The binder covered a largely helical surface of a DNA-binding HxlR family transcriptional regulator from Streptomyces caelestis, where nonpolar side chains lie between charged residues and flanking loops. All structures were predicted, and effects on binding were computed from them rather than measured.

Target sequence: MSPRTTGVIIREAFYGTRRFNDFERHCGISPSVLSVRLRDLVAHGILEKTRYRAPGTRGRDEYRLTDKGRRLLPILIALNDWAERWIVPADAATISLLHHDCGSPVRTVVTCASGHEITTSGQVSARLDPGARPASASD

The starting design, a 75-residue minibinder: DLTFEELKKLAKETEERLYDNNDFEAVIEVLELIYKYAKKNPDPDRYWKLFRNLYQAMLDQMKDVVFHSLIFGNQ

The two are predicted to dock like this:
Amino acid sequence: MSPRTTGVIIREAFYGTRRFNDFERHCGISPSVLSVRLRDLVAHGILEKTRYRAPGTRGRDEYRLTDKGRRLLPILIALNDWAERWIVPADAATISLLHHDCGSPVRTVVTCASGHEITTSGQVSARLDPGARPASASD
Amino acid sequence: DLTFEELKKLAKETEERLYDNNDFEAVIEVLELIYKYAKKNPDPDRYWKLFRNLYQAMLDQMKDVVFHSLIFGNQ
């Protein structure tokens, strides 16, 4: 039994899956579980539900990533990158995520707001924001 | 040695353990085993397909654990 289906649904949404029946077919998830998960993702602002109706038809629902949902993409790619580096042997046959326009593999990088690439923890400092609450005396 | 069908059954059972118990360690062990069979077999395509399928299941479960926590918090 697969009670945790959120990852598969979000992956499919990133691949452009929008219709309930397509999610069901691609994910292999029962209609009742899928319905609950899609409703929950809409309620939490990850997906939005829109209704398309041609004249004379019942219409159909489409589910699309919101801006909040699309911001999960860097996390999804980073998980793929880490797994490909540390779990998959270099010569194993896997599936690559490619940039649609140029065909190059998609990767994650970390940059500062000025565009500098951050590759080591020594390049990062932490400080308390000026408006943050003081640390508790019980610390 | 395992037959291909026995290895396929092991992968399916391990996938079930992944979903039920988040047993990523068992999945990684079986992926390593499938890799060994693919490397030594003169016709490795079905072994690579089995590898990719189990690997994708692992990635989907990793994403599920992370995203479910981020989106829903305390479940």
């Amino acid at each position: 039994m697969s009670p945790r289906t959120t990852g598969v649904i979000i992956r499919e949404a990133f691949y452009g899956t929008r219709r309930f029946n397509d999610f069901e077919r691609h994910c292999g998830i029962s209609p009742s579980v899928l319905s609950v998960r899609l409703r929950d993702l809409v309620a939490h602002g990850i997906l939005e539900k829109t209704r398309y109706r041609a004249p004379g038809t019942r219409g159909r629902d489409e589910y699309r990533l919101t801006d909040k949902g699309r911001r999960l993409l860097p996390i999804l790619i980073a998980l793929n990158d880490w797994a490909e580096r540390w779990i998959v042997p270099a010569d194993a046959a896997t599936i690559s995520l490619l940039h649609h326009d140029c065909g190059s593999p998609v990767r994650t990088v970390v940059t500062c707001a000025s565009g500098h690439e951050i590759t080591t923890s020594g390049q990062v400092s932490a400080r308390l924001d000026p408006g943050a609450r003081p640390a508790s005396a019980s610390d | 040695d395992l037959t291909f069908e026995e290895l396929k059954k092991l992968a399916k059972e391990t996938e079930e353990r992944l979903y039920d118990n988040n047993d990523f360690e068992a999945v990684i062990e079986v992926l390593e085993l499938i890799y060994k069979y693919a490397k030594k077999n003169p016709d490795p395509d079905r072994y690579w397909k089995l590898f990719r399928n189990l690997y994708q299941a692992m990635l989907d479960q990793m994403k599920d654990v992370v995203f479910h926590s981020l989106i829903f918090g305390n479940q």

The binder's third helix ran from target loop residues A92 to T94, past L76 and L79, to a nonpolar patch around target L41 and I46. Along the way, binder D64 hydrogen-bonded to the backbone of target T5, T6 and G7, where a helix begins. The binder's second helix met target I87, P89 and D91. Each variant was made from, and compared with, the current lead, initially the starting design.

The variant Y19R, F51N, M58Q, K63I ranked worse. In the binder's third helix, I63 still touched target L76 and L79 but could not make the lysine's hydrogen bond to N80. The polar N51 and Q58 gave up nonpolar contacts with target A92 and I87, while R19 stayed peripheral. Binder Y35 also lost its hold on target P89 and D91.

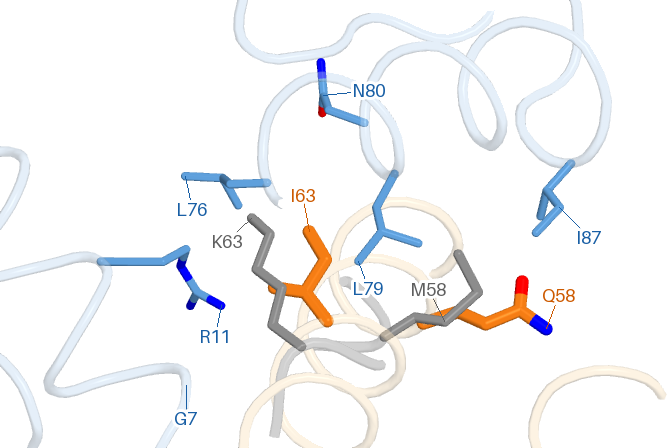
K63I and M58Q near target L76, L79, N80 and I87, with old side chains in gray, new ones in orange and target residues in blue. Each close-up shows one of several predicted models, with close polar atoms joined by dashes; the text follows the consensus of the predictions, so the two can differ.

Y35N with F51L was strongly disfavored by the calculation, which found no reliable binding arrangement. Both mutations removed aromatic rings from the target loop spanning P89 to A92. Asparagine may have been too short to cover target P89 and reach D91 as the tyrosine had.

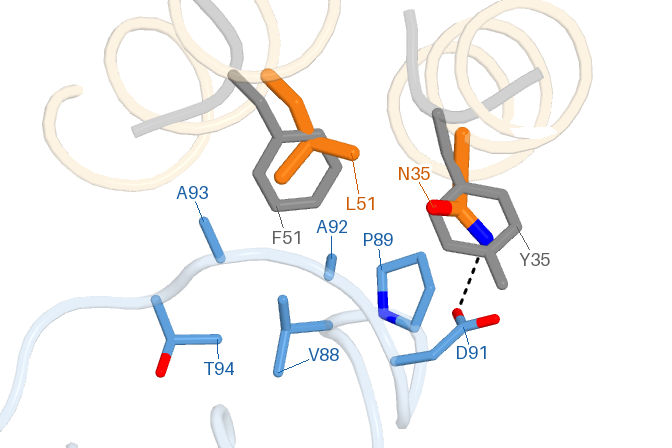
Y35N and F51L beside target P89, D91 and A92.

R52H with D64S left predicted binding about unchanged, and the lead was kept. Binder H52 touched target I95 instead of A93 and T94. S64 hydrogen-bonded to the backbone of target P3, R4 and G7, and binder H68 gained a hydrogen bond to T6. A neutral hydroxyl could apparently stand in for the carboxylate here.

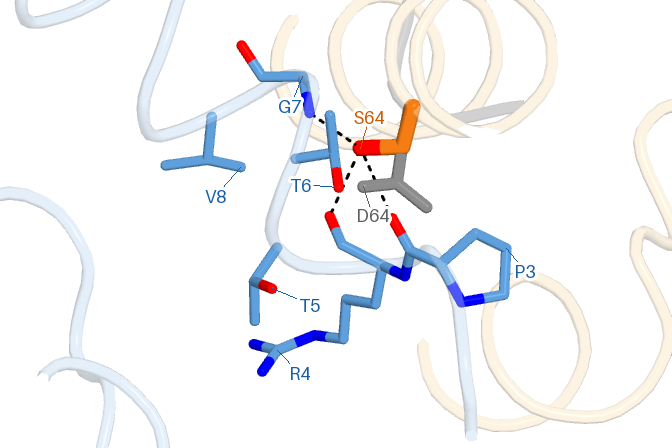
D64S beside target P3 to V8.

Y55W and K63P together ranked far worse, and the complex could not be modelled with confidence. Proline probably disturbed the binder's third helix, besides removing the hydrogen bond to target N80. Tryptophan may also have crowded the tyrosine's site among target A83, V88 and T94.

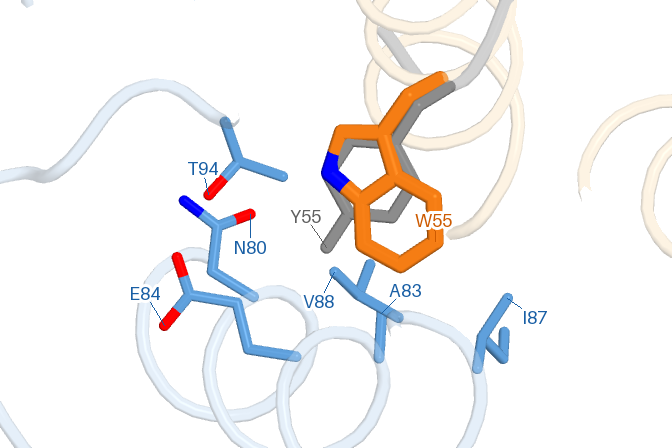
Y55W near target A83, V88 and T94, with the variant laid onto the earlier design's pose.

The combination Q61N, D64L, V65H, I71L was predicted to diminish binding sharply, leaving the binder's placement uncertain. Binder Q61 and V65 had made little or no contact. Likelier causes were L64, whose side chain cannot accept hydrogen bonds from the target backbone, and the altered branching at position 71, against target L41, H44 and I46.

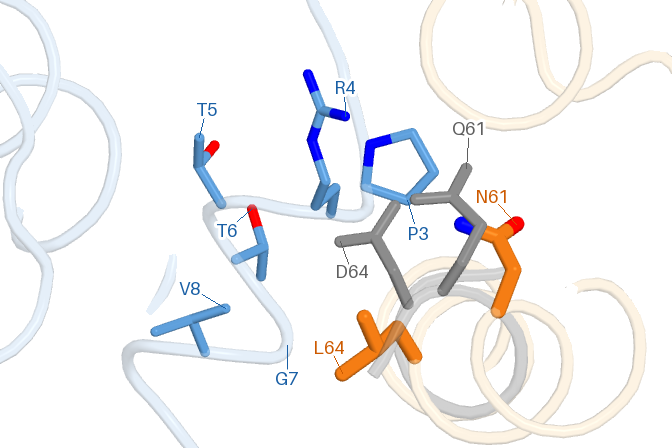
D64L and Q61N near target R4, T5, T6 and G7.

The calculation strongly disfavored R52D, D64F, V65M, F72W and gave no dependable complex. Binder position 64 again lost its hydrogen-bonding group, while position 72 brought a larger ring to the site at target D40, L41 and H44. Either could have mattered, as could the charge reversal at position 52.

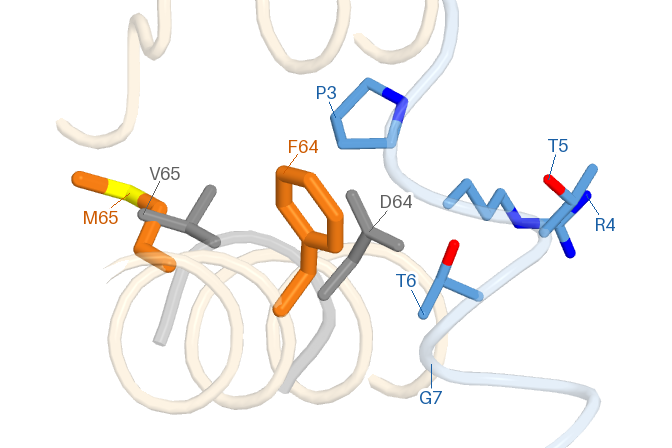
D64F and V65M near target P3 to G7.

A variant carrying D20I, Y55V, V66E and F67V ranked far worse, with no well-defined pose. Binder F67 had lain among target I10, L72, I75 and L76, a hydrophobic site that valine would probably underfill. Binder position 55 also lost its ring, and E66 brought a charge near target I75 and L79.

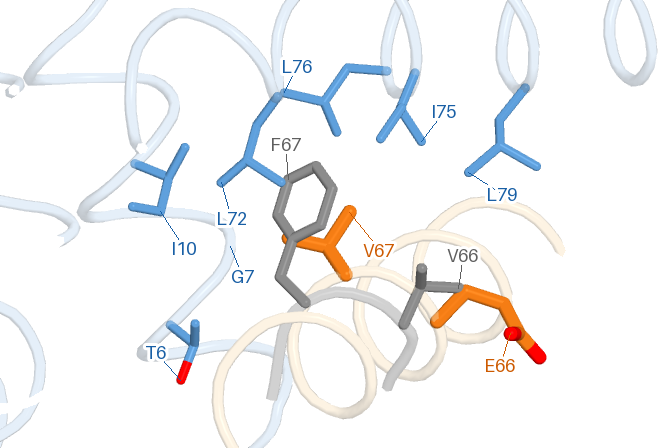
F67V and V66E near target I10, L72, I75, L76 and L79.

L31F with K63Y was predicted to boost binding and became the current lead. In the binder's second helix, F31 reached target I87, where leucine had made no steady contact. Y63 kept the contacts with target L76 and L79 and extended to G7 and R11, although the hydrogen bond to N80 was absent from this model. Both rings plausibly helped by burying more surface.

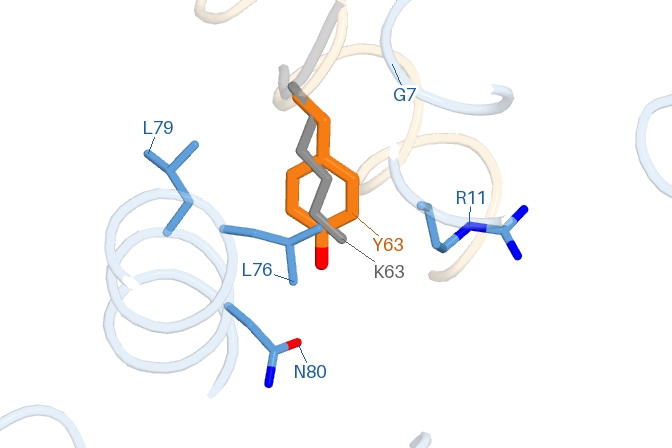
K63Y among target G7, R11, L76, L79 and N80.

Y35H and H68S together ranked about level with the lead and were not retained. Binder H35 preserved the contact with target P89 and the hydrogen bond to D91, suggesting that a smaller polar ring could serve. S68 only grazed target T6, which the histidine had rested against.

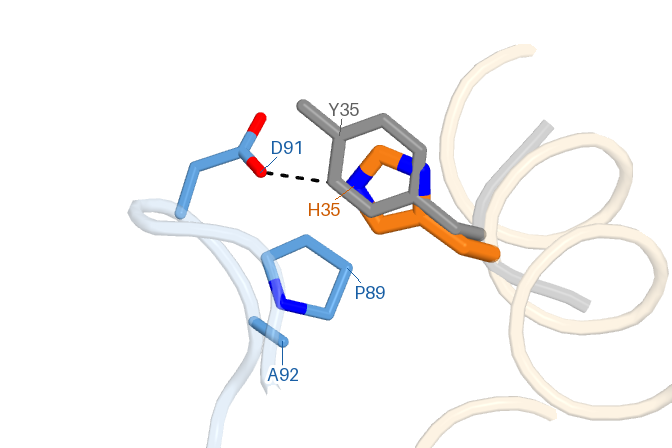
Y35H beside target P89, D91 and A92.

Predicted binding was greatly diminished by F51G, V65Y, V66A, I71V, for which no trustworthy arrangement emerged. The mutations removed or shortened binder side chains facing target V88 and A92 (position 51), L79 (position 66), and L41, H44 and I46 (position 71). Glycine may also have destabilized the helix.

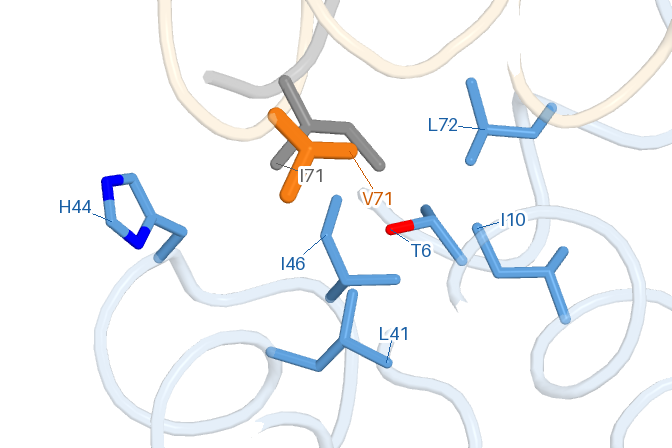
I71V near target L41, H44 and I46.

M62V with F72V ranked far worse and could not be placed reliably on the target. Binder M62 had reached target L79 and A83, and F72 had covered D40, L41 and H44. Valine, which is short and a poor helix former, probably replaced neither well.

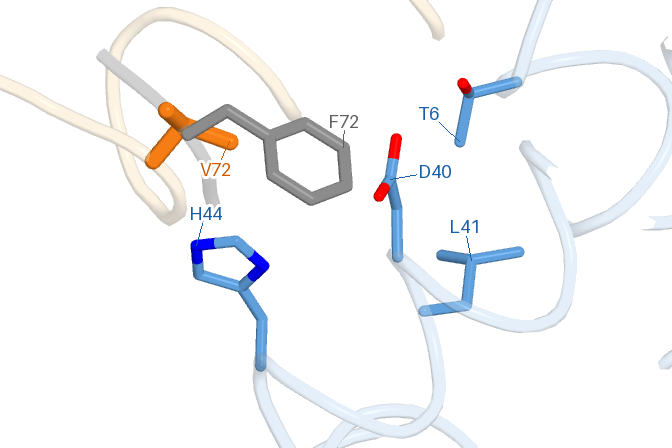
F72V near target D40, L41 and H44.

The pair Q56A, M62F was heavily disfavored by the calculation. Binder A56 lost the glutamine's contacts with target R11 and I95, and F62 touched L79 but no longer A83. Binder R52 and Y55 also lost contact with target T94. The rigid ring may have fitted less well than the flexible methionine, though its effect was not isolated.

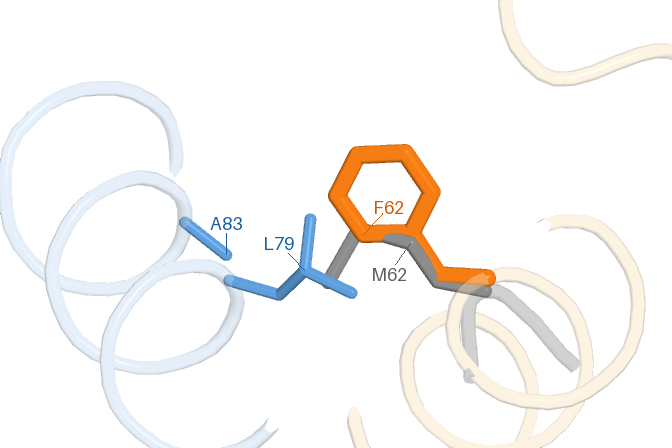
M62F beside target L79 and A83.

Y55F, L59V, Y63Q and V66A were together predicted to diminish binding greatly. Binder F55 stayed in place but lacked the hydroxyl that bonded to the backbone of target E84 in the lead. Q63 gained a hydrogen bond to the backbone of target L76 but lost G7 and R11, and A66 scarcely reached L79. V59 still met target N80.

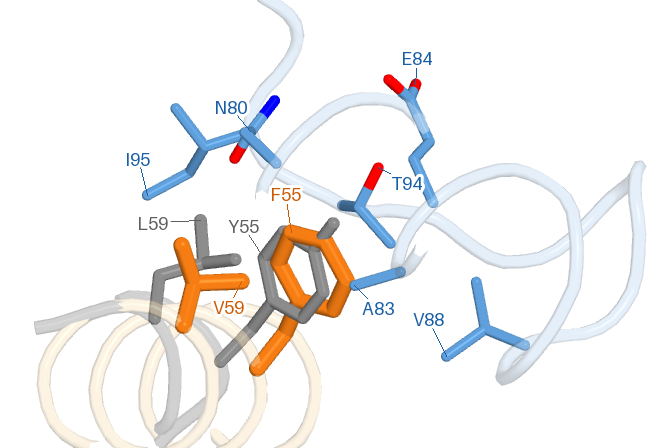
Y55F and L59V near target N80, A83, E84, V88 and T94.

M58I with L70Y ranked worse. Binder I58 only brushed target I87, and Y70 made no steady contact despite its size. Farther along the helix, binder W48 and F51 lost contacts with the target loop, an effect that the local changes did not readily explain.

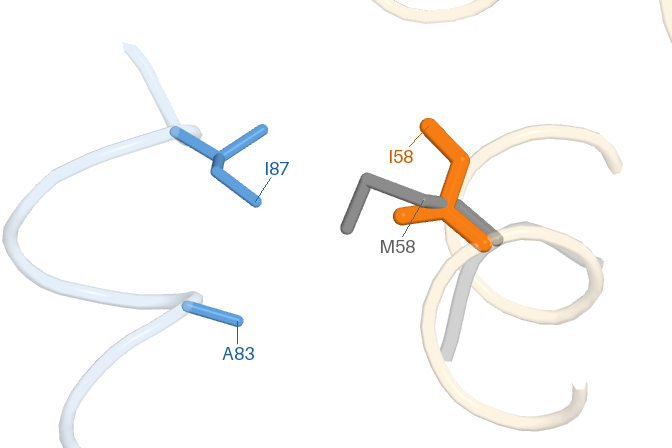
M58I near target A83 and I87.

The calculation favored Y19F, E32Y, K40S, D64E, and all four mutations were carried into the new lead. Binder E32 had made no steady contact, whereas Y32 lay against target P89 and hydrogen-bonded to the backbone of I87. E64 preserved the hydrogen bonds to the backbone of target T5, T6 and G7. F19 remained marginal and S40 stayed off the interface. The new tyrosine contacts offered a plausible, though unproven, explanation.

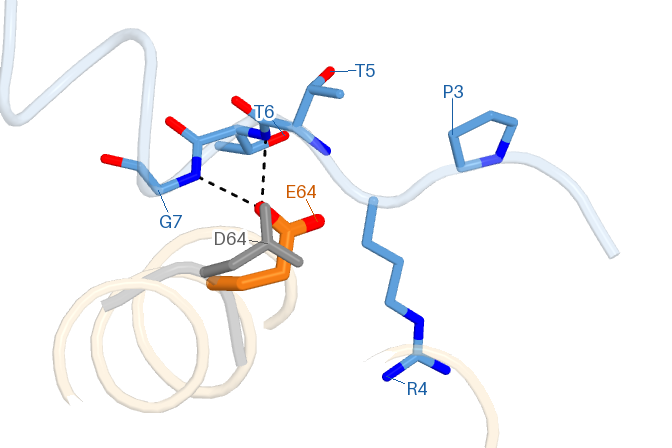
D64E beside target R4, T5, T6 and G7.

Y35H with M58I ranked better and became the current lead. Binder H35 kept target P89 and the hydrogen bond to D91, while I58 again made only slight contact with I87. Binder I28, K39 and F51 gained contacts with target I87, D91 and P89, respectively, suggesting a small resettling. Both mutations had appeared earlier without a gain, so their effect probably depended on the surrounding residues.

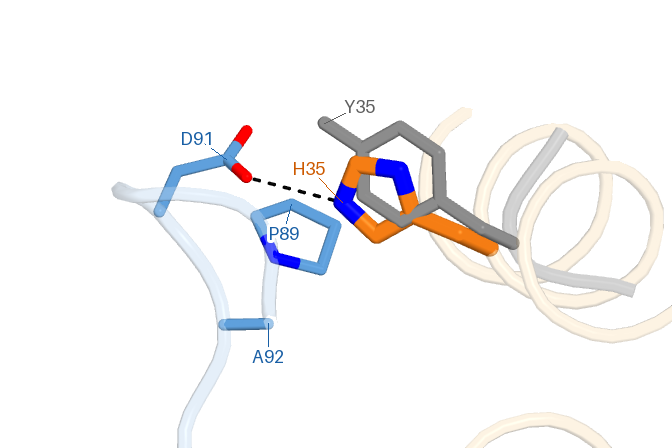
Y35H next to target P89, D91 and A92.

H35A with F72L was predicted to diminish binding severely. Binder A35 lost the hydrogen bond to target D91 and most of the contact with P89. L72 in the binder still met target D40 and H44 but no longer reached L41. The smaller side chains seemingly loosened both ends of the interface.

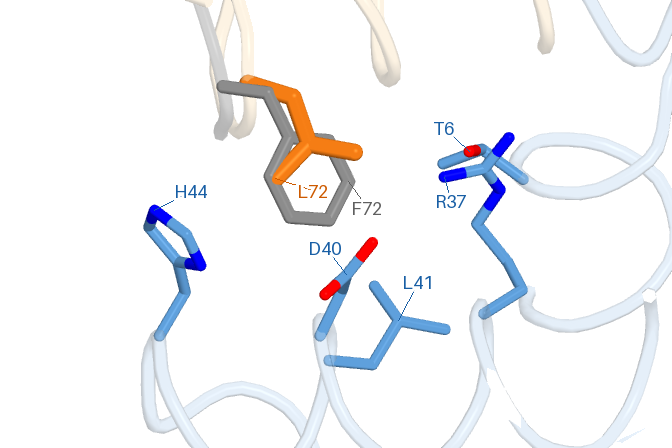
F72L near target D40, L41 and H44.

The variant E15M, R52W, Y55D, Y63M ranked far worse, and its pose was unresolved. Binder E15 and R52 had been marginal, but Y55 and Y63 had combined broad contacts with hydrogen bonds to the backbone of target E84 and to N80, respectively. Losing both rings, and placing a charge beside target A83 and V88, probably accounted for much of the decline.

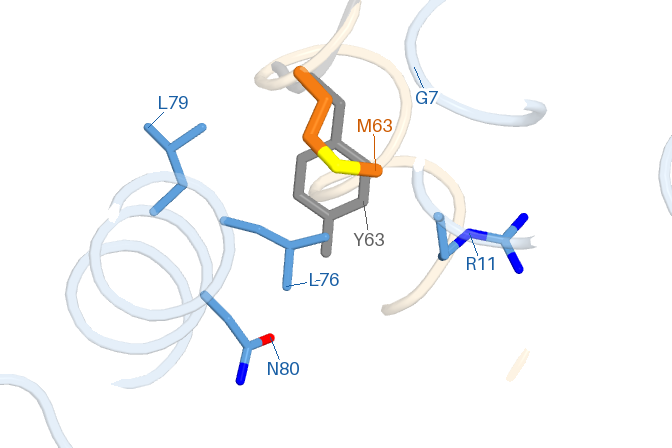
Y63M among target G7, R11, L76, L79 and N80.

The best design overall therefore carried Y19F, L31F, E32Y, Y35H, K40S, M58I, K63Y and D64E. It ranked far better than the starting design, and its interface was predicted with confidence.

Final sequence: DLTFEELKKLAKETEERLFDNNDFEAVIEVFYLIHKYAKSNPDPDRYWKLFRNLYQAILDQMYEVVFHSLIFGNQ

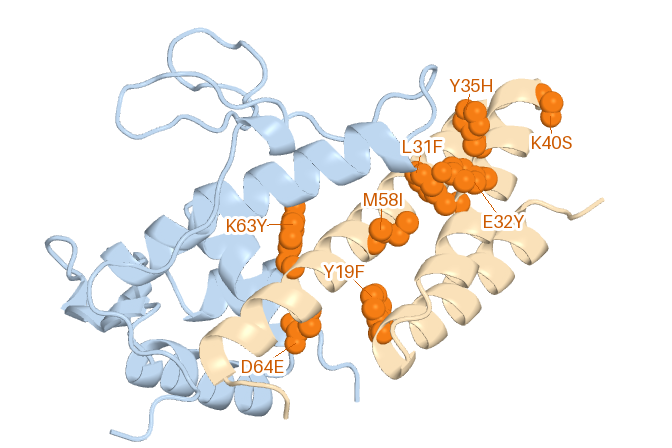
The whole final complex, with the target in pale blue, the binder in pale orange and side chains that differ from the start as orange spheres.

Because mutations always came in groups, the preferences at single positions remained inferences. Along the binder's third helix, the predictions favored large hydrophobic side chains: F67 among target I10, L72, I75 and L76, I71 and F72 around target L41 and H44, and a flexible M62 at target L79 and A83. They favored tyrosine at binder positions 55 and 63, for both its ring and its hydroxyl. Position 64 suited a hydrogen-bond acceptor facing the target backbone, whether aspartate, glutamate or serine, and binder D60 retained its salt bridge to target R11.

At the target surface from I87 to A92, the predictions favored aromatic residues at binder positions 31, 32 and 51, with histidine or tyrosine at position 35 and K39 pairing with target D91. The combinations to avoid, on these calculations, were those that shrank the aromatic anchors, placed a nonpolar residue at position 64, brought charge against the hydrophobic patches, or put proline or glycine within the third helix.